# Fitting a nanobody to a charged helical surface

The target, a Micrococcaceae transcriptional regulator with an XRE-family helix-turn-helix domain, presents helices and loops where acidic and basic side chains lie close together. A binder must replace the water around these groups with suitable partners while limiting repulsion between like charges.

Target sequence: MGDIIAFQPKRLNSEPPLRNVFGSILKETRQKRGERLVEVAQRAAISTQYLSEIERGRKDASSEVFASVARALDMTMFDLTSQAARQLYTTQQSVSGPVCLAA

Starting nanobody (VHH): EVQLVESGGGVVQPGGSLRLSCAASGSISGINSMAWYRQAPGKQRELVALISRSGRTRSADSVKGRFTISRVNAKDTVYLQMNSLRPEDTALYYCYMLPFSGFGLTDYWGQGTLVTVSS

Predicted complex (target, then binder):
């Protein structure tokens, strides 16, 4: 198994959009708590549809909206941002590791 | 490694009461939610009750008004007070804890404590 003989390309940051990362964390937390979208949306004072779009990364929400959803899930913004940082770190490691996979 | 240790299971007559307790054997940073699940022979594991860090609770319809979940916020301890027990409550009861996402979303499960309701 040989490596690609490549130019040293500019390192590209292939991070997913923050809305995707935050949305997935909020969705996973809601699902592991066994809560329905309508329940969390009511506590966060947003529509069920808007929460669904946030969870799927289809909307950039303000920090205040993310904080309201996190609070509805008993998370601080520190909890949310810490998990996001871990996911971005893991994704960055995966991208860096397998780019020229010769294993 | 952190283990969840359940206690309080046993044999009881219909109409009786039991109190289950569960504690972590080590440190878990930040617990978002704690819960009890049960699995009867030949059935899937089902949620019995869950309590969030804020104290909000959820319960299965089959146990509402009979079972009460509670937690001690200063300790990683959760309780299930089971009243008016029925034969259909016979099951292996599992403790569950969900830590805050900042430490990974690793679910913690106990090994289970047996509750038998029979006359």
């Amino acid at each position: 198994m040989g490596d690609i003989i490549a130019f040293q390309p500019k390192r590209l940051n292939s991070e997913p959009p923050l809305r995707n990362v935050f949305g997935s964390i909020l969705k996973e937390t809601r699902q592991k708590r066994g809560e329905r979208l309508v329940e969390v949306a009511q506590r966060a004072a947003i529509s069920t549809q808007y929460l669904s779009e946030i969870e799927r990364g289809r909307k950039d929400a303000s920090s205040e909206v993310f904080a309201s959803v996190a609070r509805a899930l008993d998370m601080t913004m520190f909890d949310l941002t810490s998990q996001a940082a871990r996911q971005l770190y893991t994704t960055q490691q995966s991208v860096s590791g397998p780019v020229c996979l010769a294993a | 490694e952190v283990q969840l240790v359940e206690s309080g299971g046993g044999v009881v007559q219909p109409g009786g009461s039991l109190r289950l307790s569960c504690a972590a054997s080590g440190s878990i940073s930040g617990i978002n939610s704690m819960a009890w699940y049960r699995q009867a022979p030949g059935k899937q594991r089902e949620l019995v009750a869950l309590i969030s860090r804020s104290g909000r609770t959820r319960s299965a319809d089959s146990v509402k008004g009979r079972f009460t979940i509670s937690r001690v916020n200063a300790k990683d301890t959760v309780y299930l007070q089971m009243n008016s027990l029925r034969p259909e409550d016979t099951a292996l009861y599992y403790c569950y804890m969900l830590p805050f996402s900042g430490f990974g979303l690793t679910d913690y499960w106990g090994q289970g404590t047996l509750v038998t309701v029979s006359s």

All structures and outcomes here are computed predictions, and none has been checked by experiment. Numbering is sequential along each chain, with no antibody scheme. Residues belong to the binder unless marked as the target's, and CDR1 to CDR3 are its binding loops.

## p.Leu98Lys + p.Gly102Arg

Would these CDR3 mutations be expected to raise or lower binding relative to the starting design?

Result: Lower it, most likely by a lot. Leu98 originally rests against target Lys32, and the Gly102 backbone hydrogen-bonds to target Arg86. The mutant has no reliable pose. Both mutations put positive charge near positive partners, so repulsion is plausible, though their effects cannot be separated.

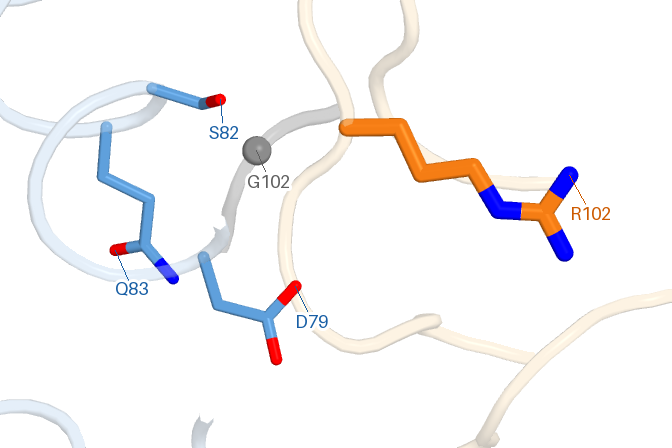
p.Gly102Arg near target Asp79, Ser82 and Gln83, with the old side chain gray, the new one orange and target residues blue. Throughout, dashed lines are the polar contacts of just the one model drawn; the text counts only contacts that most of the models share.

## p.Ser33Tyr

Is predicted binding diminished in this CDR1 mutant?

Result: Yes, diminished. Ser33 hydrogen-bonds to target Arg33, whereas the tyrosine mutant cannot be placed with confidence. Its rigid ring may be too bulky here.

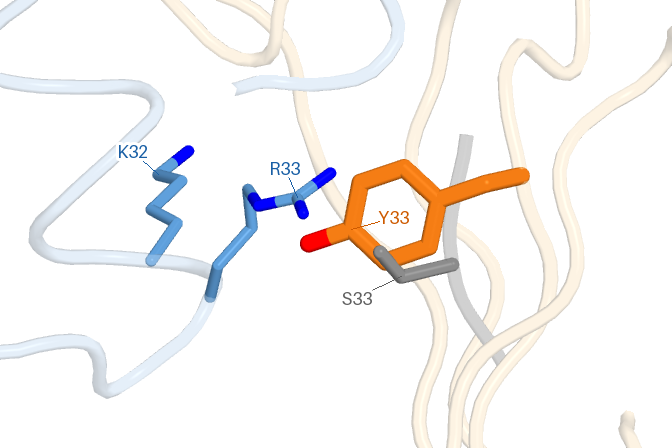
p.Ser33Tyr beside target Lys32 and Arg33.

## p.Arg58Glu + p.Ser101Gly

Is this mutant predicted to bind more strongly than the running best?

Result: No, far more weakly. Arg58 in CDR2 hydrogen-bonds to the target Gly34 backbone, lies against target Glu35 and forms a salt bridge with target Glu39. Ser101 in CDR3 has no steady partner. The mutant's pose is uncertain, but glutamate probably suits this acidic patch poorly, and glycine may also loosen CDR3.

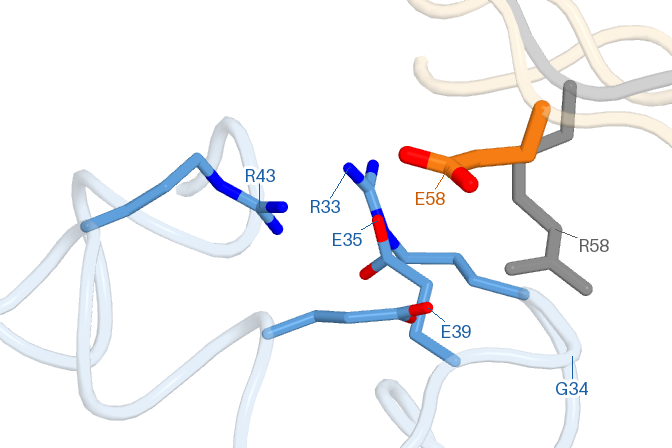
p.Arg58Glu among target Arg33, Gly34, Glu35, Glu39 and Arg43.

## p.Ser54Thr + p.Ser101Lys

Hypothetically, would these mutations make binding worse or better?

Result: Worse, as modelled. Thr54 in CDR2 keeps serine's hydrogen bond to target Asp74, and position 101 has no lasting contact before or after. The contacts do not explain the decline.

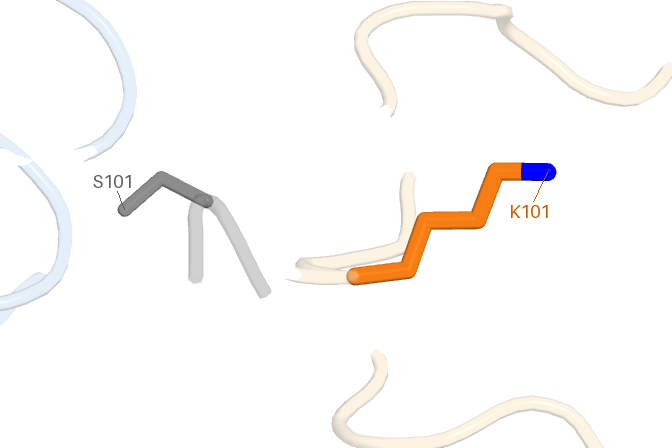
p.Ser101Lys, with the old binder laid onto the new pose and no target residue close enough to draw.

## p.Asn32Gln + p.Ser33Met

Would this CDR1 pair be expected to raise or lower binding?

Result: Lower it, most likely. Asn32 hydrogen-bonds to target Arg33 and the backbone of target Leu73 and Asp74, while Ser33 also bonds to that arginine. No dependable pose emerges for the mutant. Longer side chains may upset this short-range network, but neither mutation is isolated.

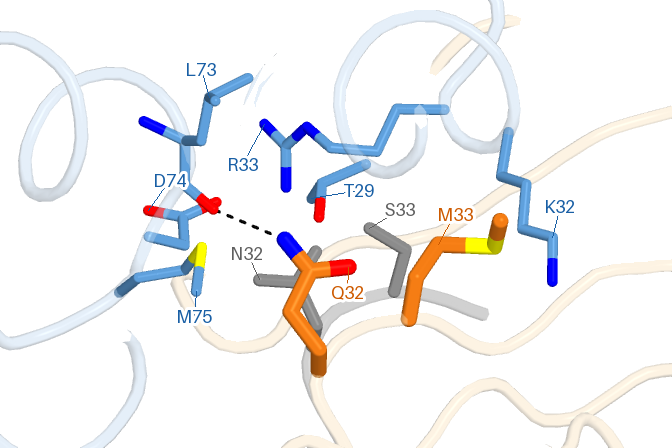
p.Asn32Gln + p.Ser33Met near target Arg33, Leu73 and Asp74.

## p.Leu98Ile + p.Asp107Gly

Do these CDR3 mutations diminish predicted binding?

Result: Yes, greatly. Leu98 and Asp107 both press against target Lys32, with Asp107 adding a salt bridge. The mutant's placement is unresolved. Glycine removes the charge partner and isoleucine branches closer to the backbone, so either could spoil the fit around the lysine.

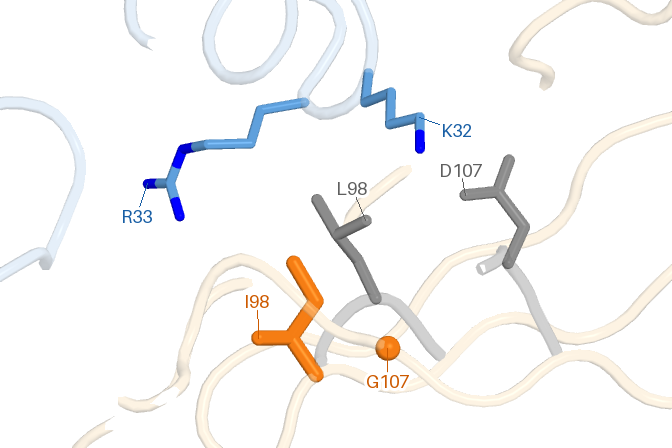
p.Leu98Ile + p.Asp107Gly beside target Lys32 and Arg33.

## p.Phe100Leu + p.Gly102Tyr

Is this CDR3 mutant a stronger predicted binder than the running best?

Result: Yes, stronger, and both mutations carry forward. Leu100 lies against target Asp79, as phenylalanine does. Tyr102 only grazes target Gln83 and Arg86, giving up glycine's backbone hydrogen bond to the latter, while Leu105 gains contact with target Thr29. The loop may settle better, but neither mutation can take sole credit.

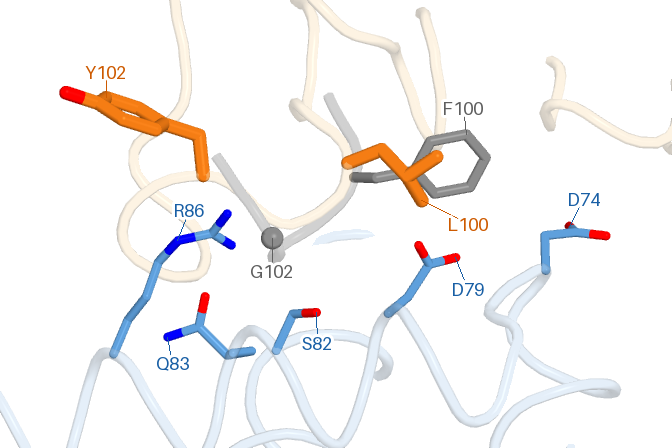
p.Phe100Leu + p.Gly102Tyr near target Asp79, Gln83 and Arg86.

## p.Ser54Arg + p.Tyr102Gly

Would these mutations make modelled binding worse or better?

Result: Much worse. In the running best, Ser54 hydrogen-bonds to target Asp74 and Tyr102 brushes target Gln83 and Arg86. The mutant lacks a trustworthy pose. Arginine may crowd the serine's site, although this pair alone cannot assign the loss.

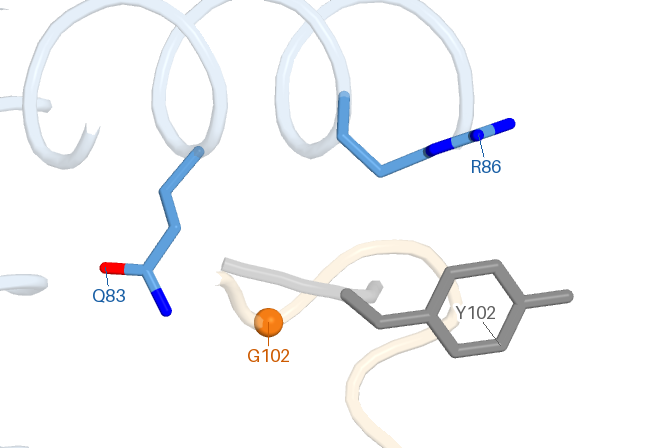
p.Tyr102Gly beside target Gln83 and Arg86.

## p.Ser54Arg

Would this mutation alone be expected to raise or lower binding?

Result: Lower it sharply, most likely. The serine that bonds to target Asp74 is gone, and again no convincing pose appears. Arginine is therefore enough to cause a large loss. Since the threonine-containing mutant also falls behind, small size may matter more here than opposite charge.

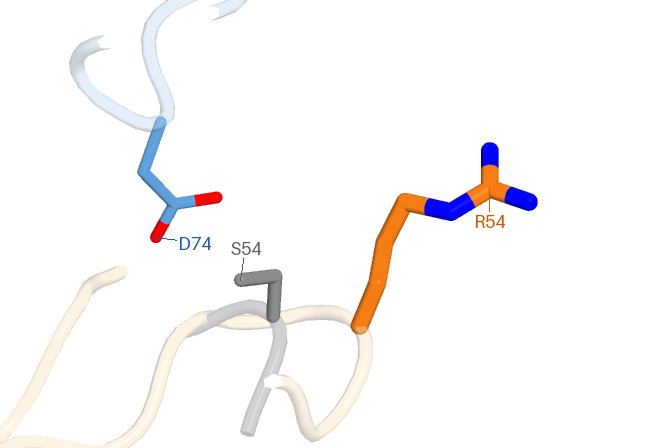
p.Ser54Arg beside target Asp74.

## p.Gly30Asn + p.Gly104Arg

Is predicted binding diminished in this mutant?

Result: No, it is enhanced, and this becomes the running best. Gly30 in CDR1 has no steady contact, whereas Asn30 hydrogen-bonds to target Asp79. In CDR3, Gly104's backbone bond to target Gln83 gives way to a glancing contact between Arg104 and target Arg86.

Leu100 gains packing with target Met75 and a backbone bond to target Gln83, and Tyr102 meets target Ala85. Leu105 loses its packing with target Glu28 and Thr29 and its backbone bond to target Lys32. The gain could reflect the new amide, the rearranged CDR3 or both.

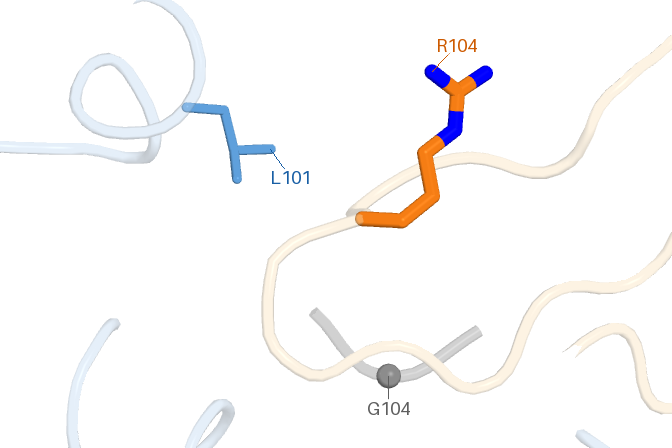
p.Gly104Arg near target Leu101, with the old binder laid onto the new pose.

## p.Tyr102Gly

Is this mutant predicted to be a stronger binder than the running best?

Result: Yes, stronger, so glycine carries forward. Tyrosine's packing against target Ala85 and Arg86 is replaced by hydrogen bonds from the Gly102 backbone to target Gln83 and Arg86. Leu100 and Ser101 lose their backbone bonds to target Gln83, but target Arg86 gains a bond to the Leu100 backbone and packing from Phe103. Tyr96 also bonds to the target Lys32 backbone. Glycine probably lets the loop's main chain approach more closely.

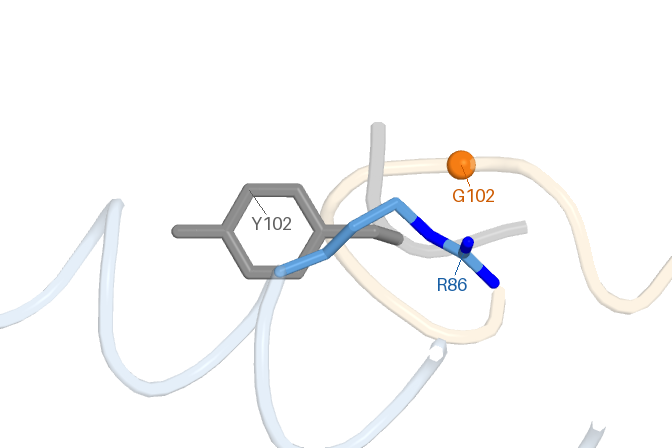
p.Tyr102Gly beside target Arg86, with the old binder laid onto the new pose.

## p.Arg58His + p.Phe103Thr

Hypothetically, would this pair make binding worse or better?

Result: Far worse, by prediction. Arg58 now bonds to the backbone of target Arg33 and Gly34 and pairs with target Glu35, whereas histidine scarcely reaches target Gly34. Phe103 lies against target Arg86 and Tyr89, whereas threonine only skims target Asp79. Ser52, Tyr96 and Leu100 also lose contacts. Shortening either side chain could contribute.

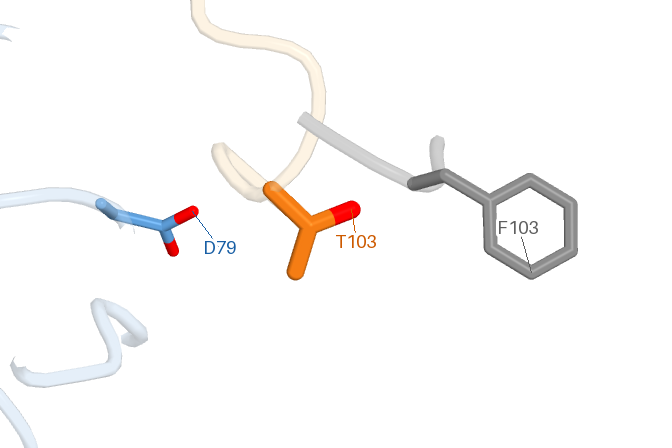
p.Phe103Thr near target Asp79, with the old binder laid onto the new pose.

## p.Arg56Asp + p.Leu100Arg

Would these mutations be expected to raise or lower binding?

Result: Lower it, probably by a wide margin. Arg56 in CDR2 sits near the like charges of target Arg33 and Arg43, yet packs against the latter, bonds to the target Ala72 backbone and forms a salt bridge with target Asp74. Leu100 rests on target Met75 and Asp79. The mutant has no settled pose. Aspartate may repel target Asp74, and arginine may fit leucine's site poorly.

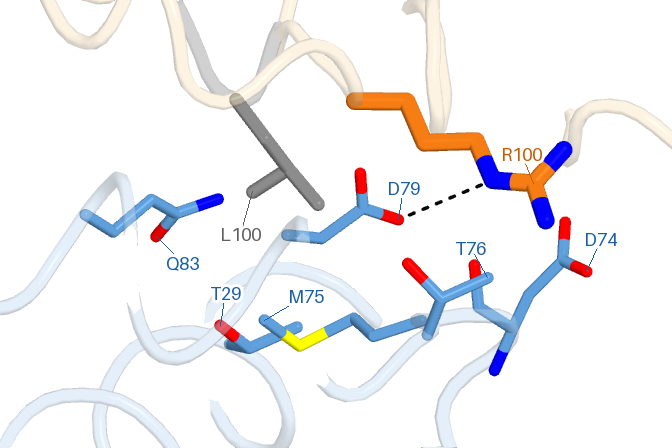
p.Leu100Arg near target Thr29, Met75, Asp79 and Gln83.

## p.Gly102Asp

Does this mutation diminish predicted binding?

Result: Yes, it does. Asp102 keeps the backbone bond to target Gln83 but loses the one to target Arg86 and forms no salt bridge with it. Leu105 regains its backbone bond to target Lys32. As with tyrosine, a side chain here seems to hinder the main chain's fit.

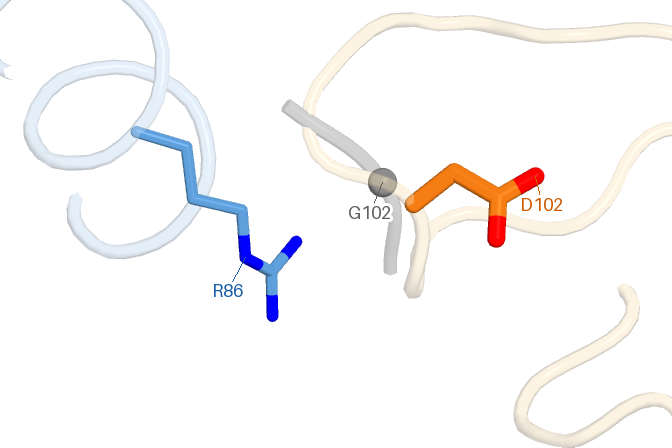
p.Gly102Asp beside target Arg86.

## p.Arg58Lys + p.Asp107Pro

Is this mutant a stronger predicted binder than the running best?

Result: No, much weaker. Lys58 keeps the charge but none of arginine's contacts with target Arg33, Gly34 and Glu35, suggesting that the branched guanidinium group matters. Pro107 hardly meets target Lys32 and cannot form aspartate's salt bridge. Ser33 and Ser52 also lose contacts, while Leu105 gains a backbone bond. Either mutation could drive the decline.

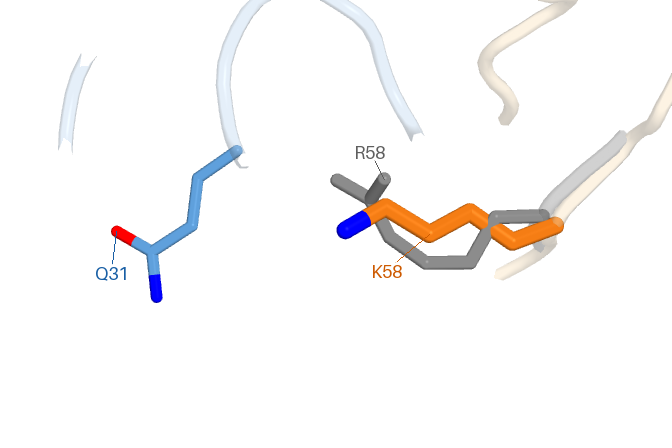
p.Arg58Lys near target Gln31, with the old binder laid onto the new pose.

## p.Ser33Leu + p.Phe103Tyr

Would these mutations make modelled binding worse or better?

Result: Neither; it is about the same, and the running best stands. Leu33 packs against target Arg33 in place of serine's hydrogen bond. Tyr103 stays against target Arg86 and exchanges target Tyr89 for Thr90. Leu50 and Ser52 lose packing with target Arg33 and Asp74, respectively. Gains and losses may roughly cancel.

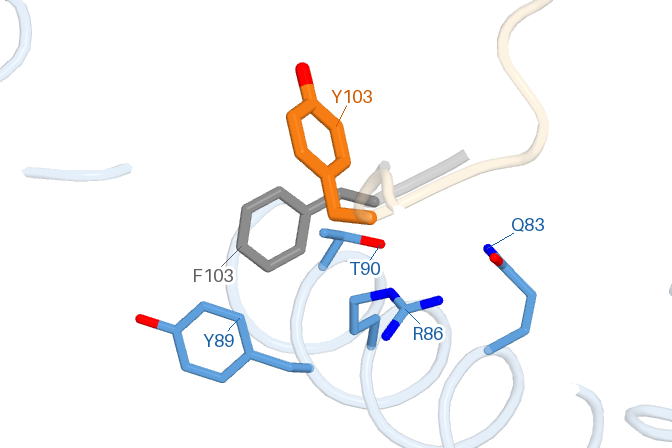
p.Phe103Tyr among target Gln83, Arg86, Tyr89 and Thr90.

## What this target wants from a binder

The overall best design carries p.Gly30Asn + p.Phe100Leu + p.Gly104Arg. It is predicted to bind far better than the start, with a confidently modelled interface.

Final sequence: EVQLVESGGGVVQPGGSLRLSCAASGSISNINSMAWYRQAPGKQRELVALISRSGRTRSADSVKGRFTISRVNAKDTVYLQMNSLRPEDTALYYCYMLPLSGFRLTDYWGQGTLVTVSS

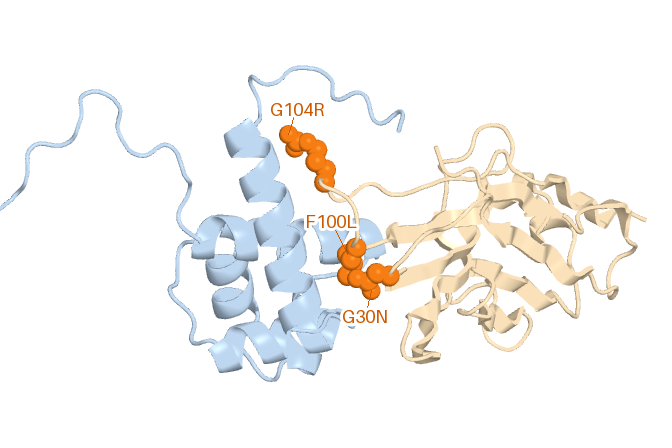
The final complex, with the target pale blue, the binder pale orange and side chains that differ from the start as orange spheres.

The predictions favor compact polar residues, Asn32, Ser52 and Ser54, around target Asp74. They also favor three salt bridges: Arg56 to target Asp74, Arg58 to target Glu35, and Asp107 to target Lys32, with Leu98 packed alongside that lysine. Asn30 and Arg53 supply partners for target Asp79.

Elsewhere in CDR3, they favor leucine at 100 against target Met75, glycine at 102 for backbone bonds to target Gln83 and Arg86, and an aromatic ring at 103. Arg104's own contribution is unresolved.

Single mutations argue against tyrosine at 33, arginine at 54, and tyrosine or aspartate at 102. Paired mutations, less conclusively, argue against positive charge at 98 or 100 and against replacing the salt-bridging residues at 56, 58 and 107, even when the charge is conserved.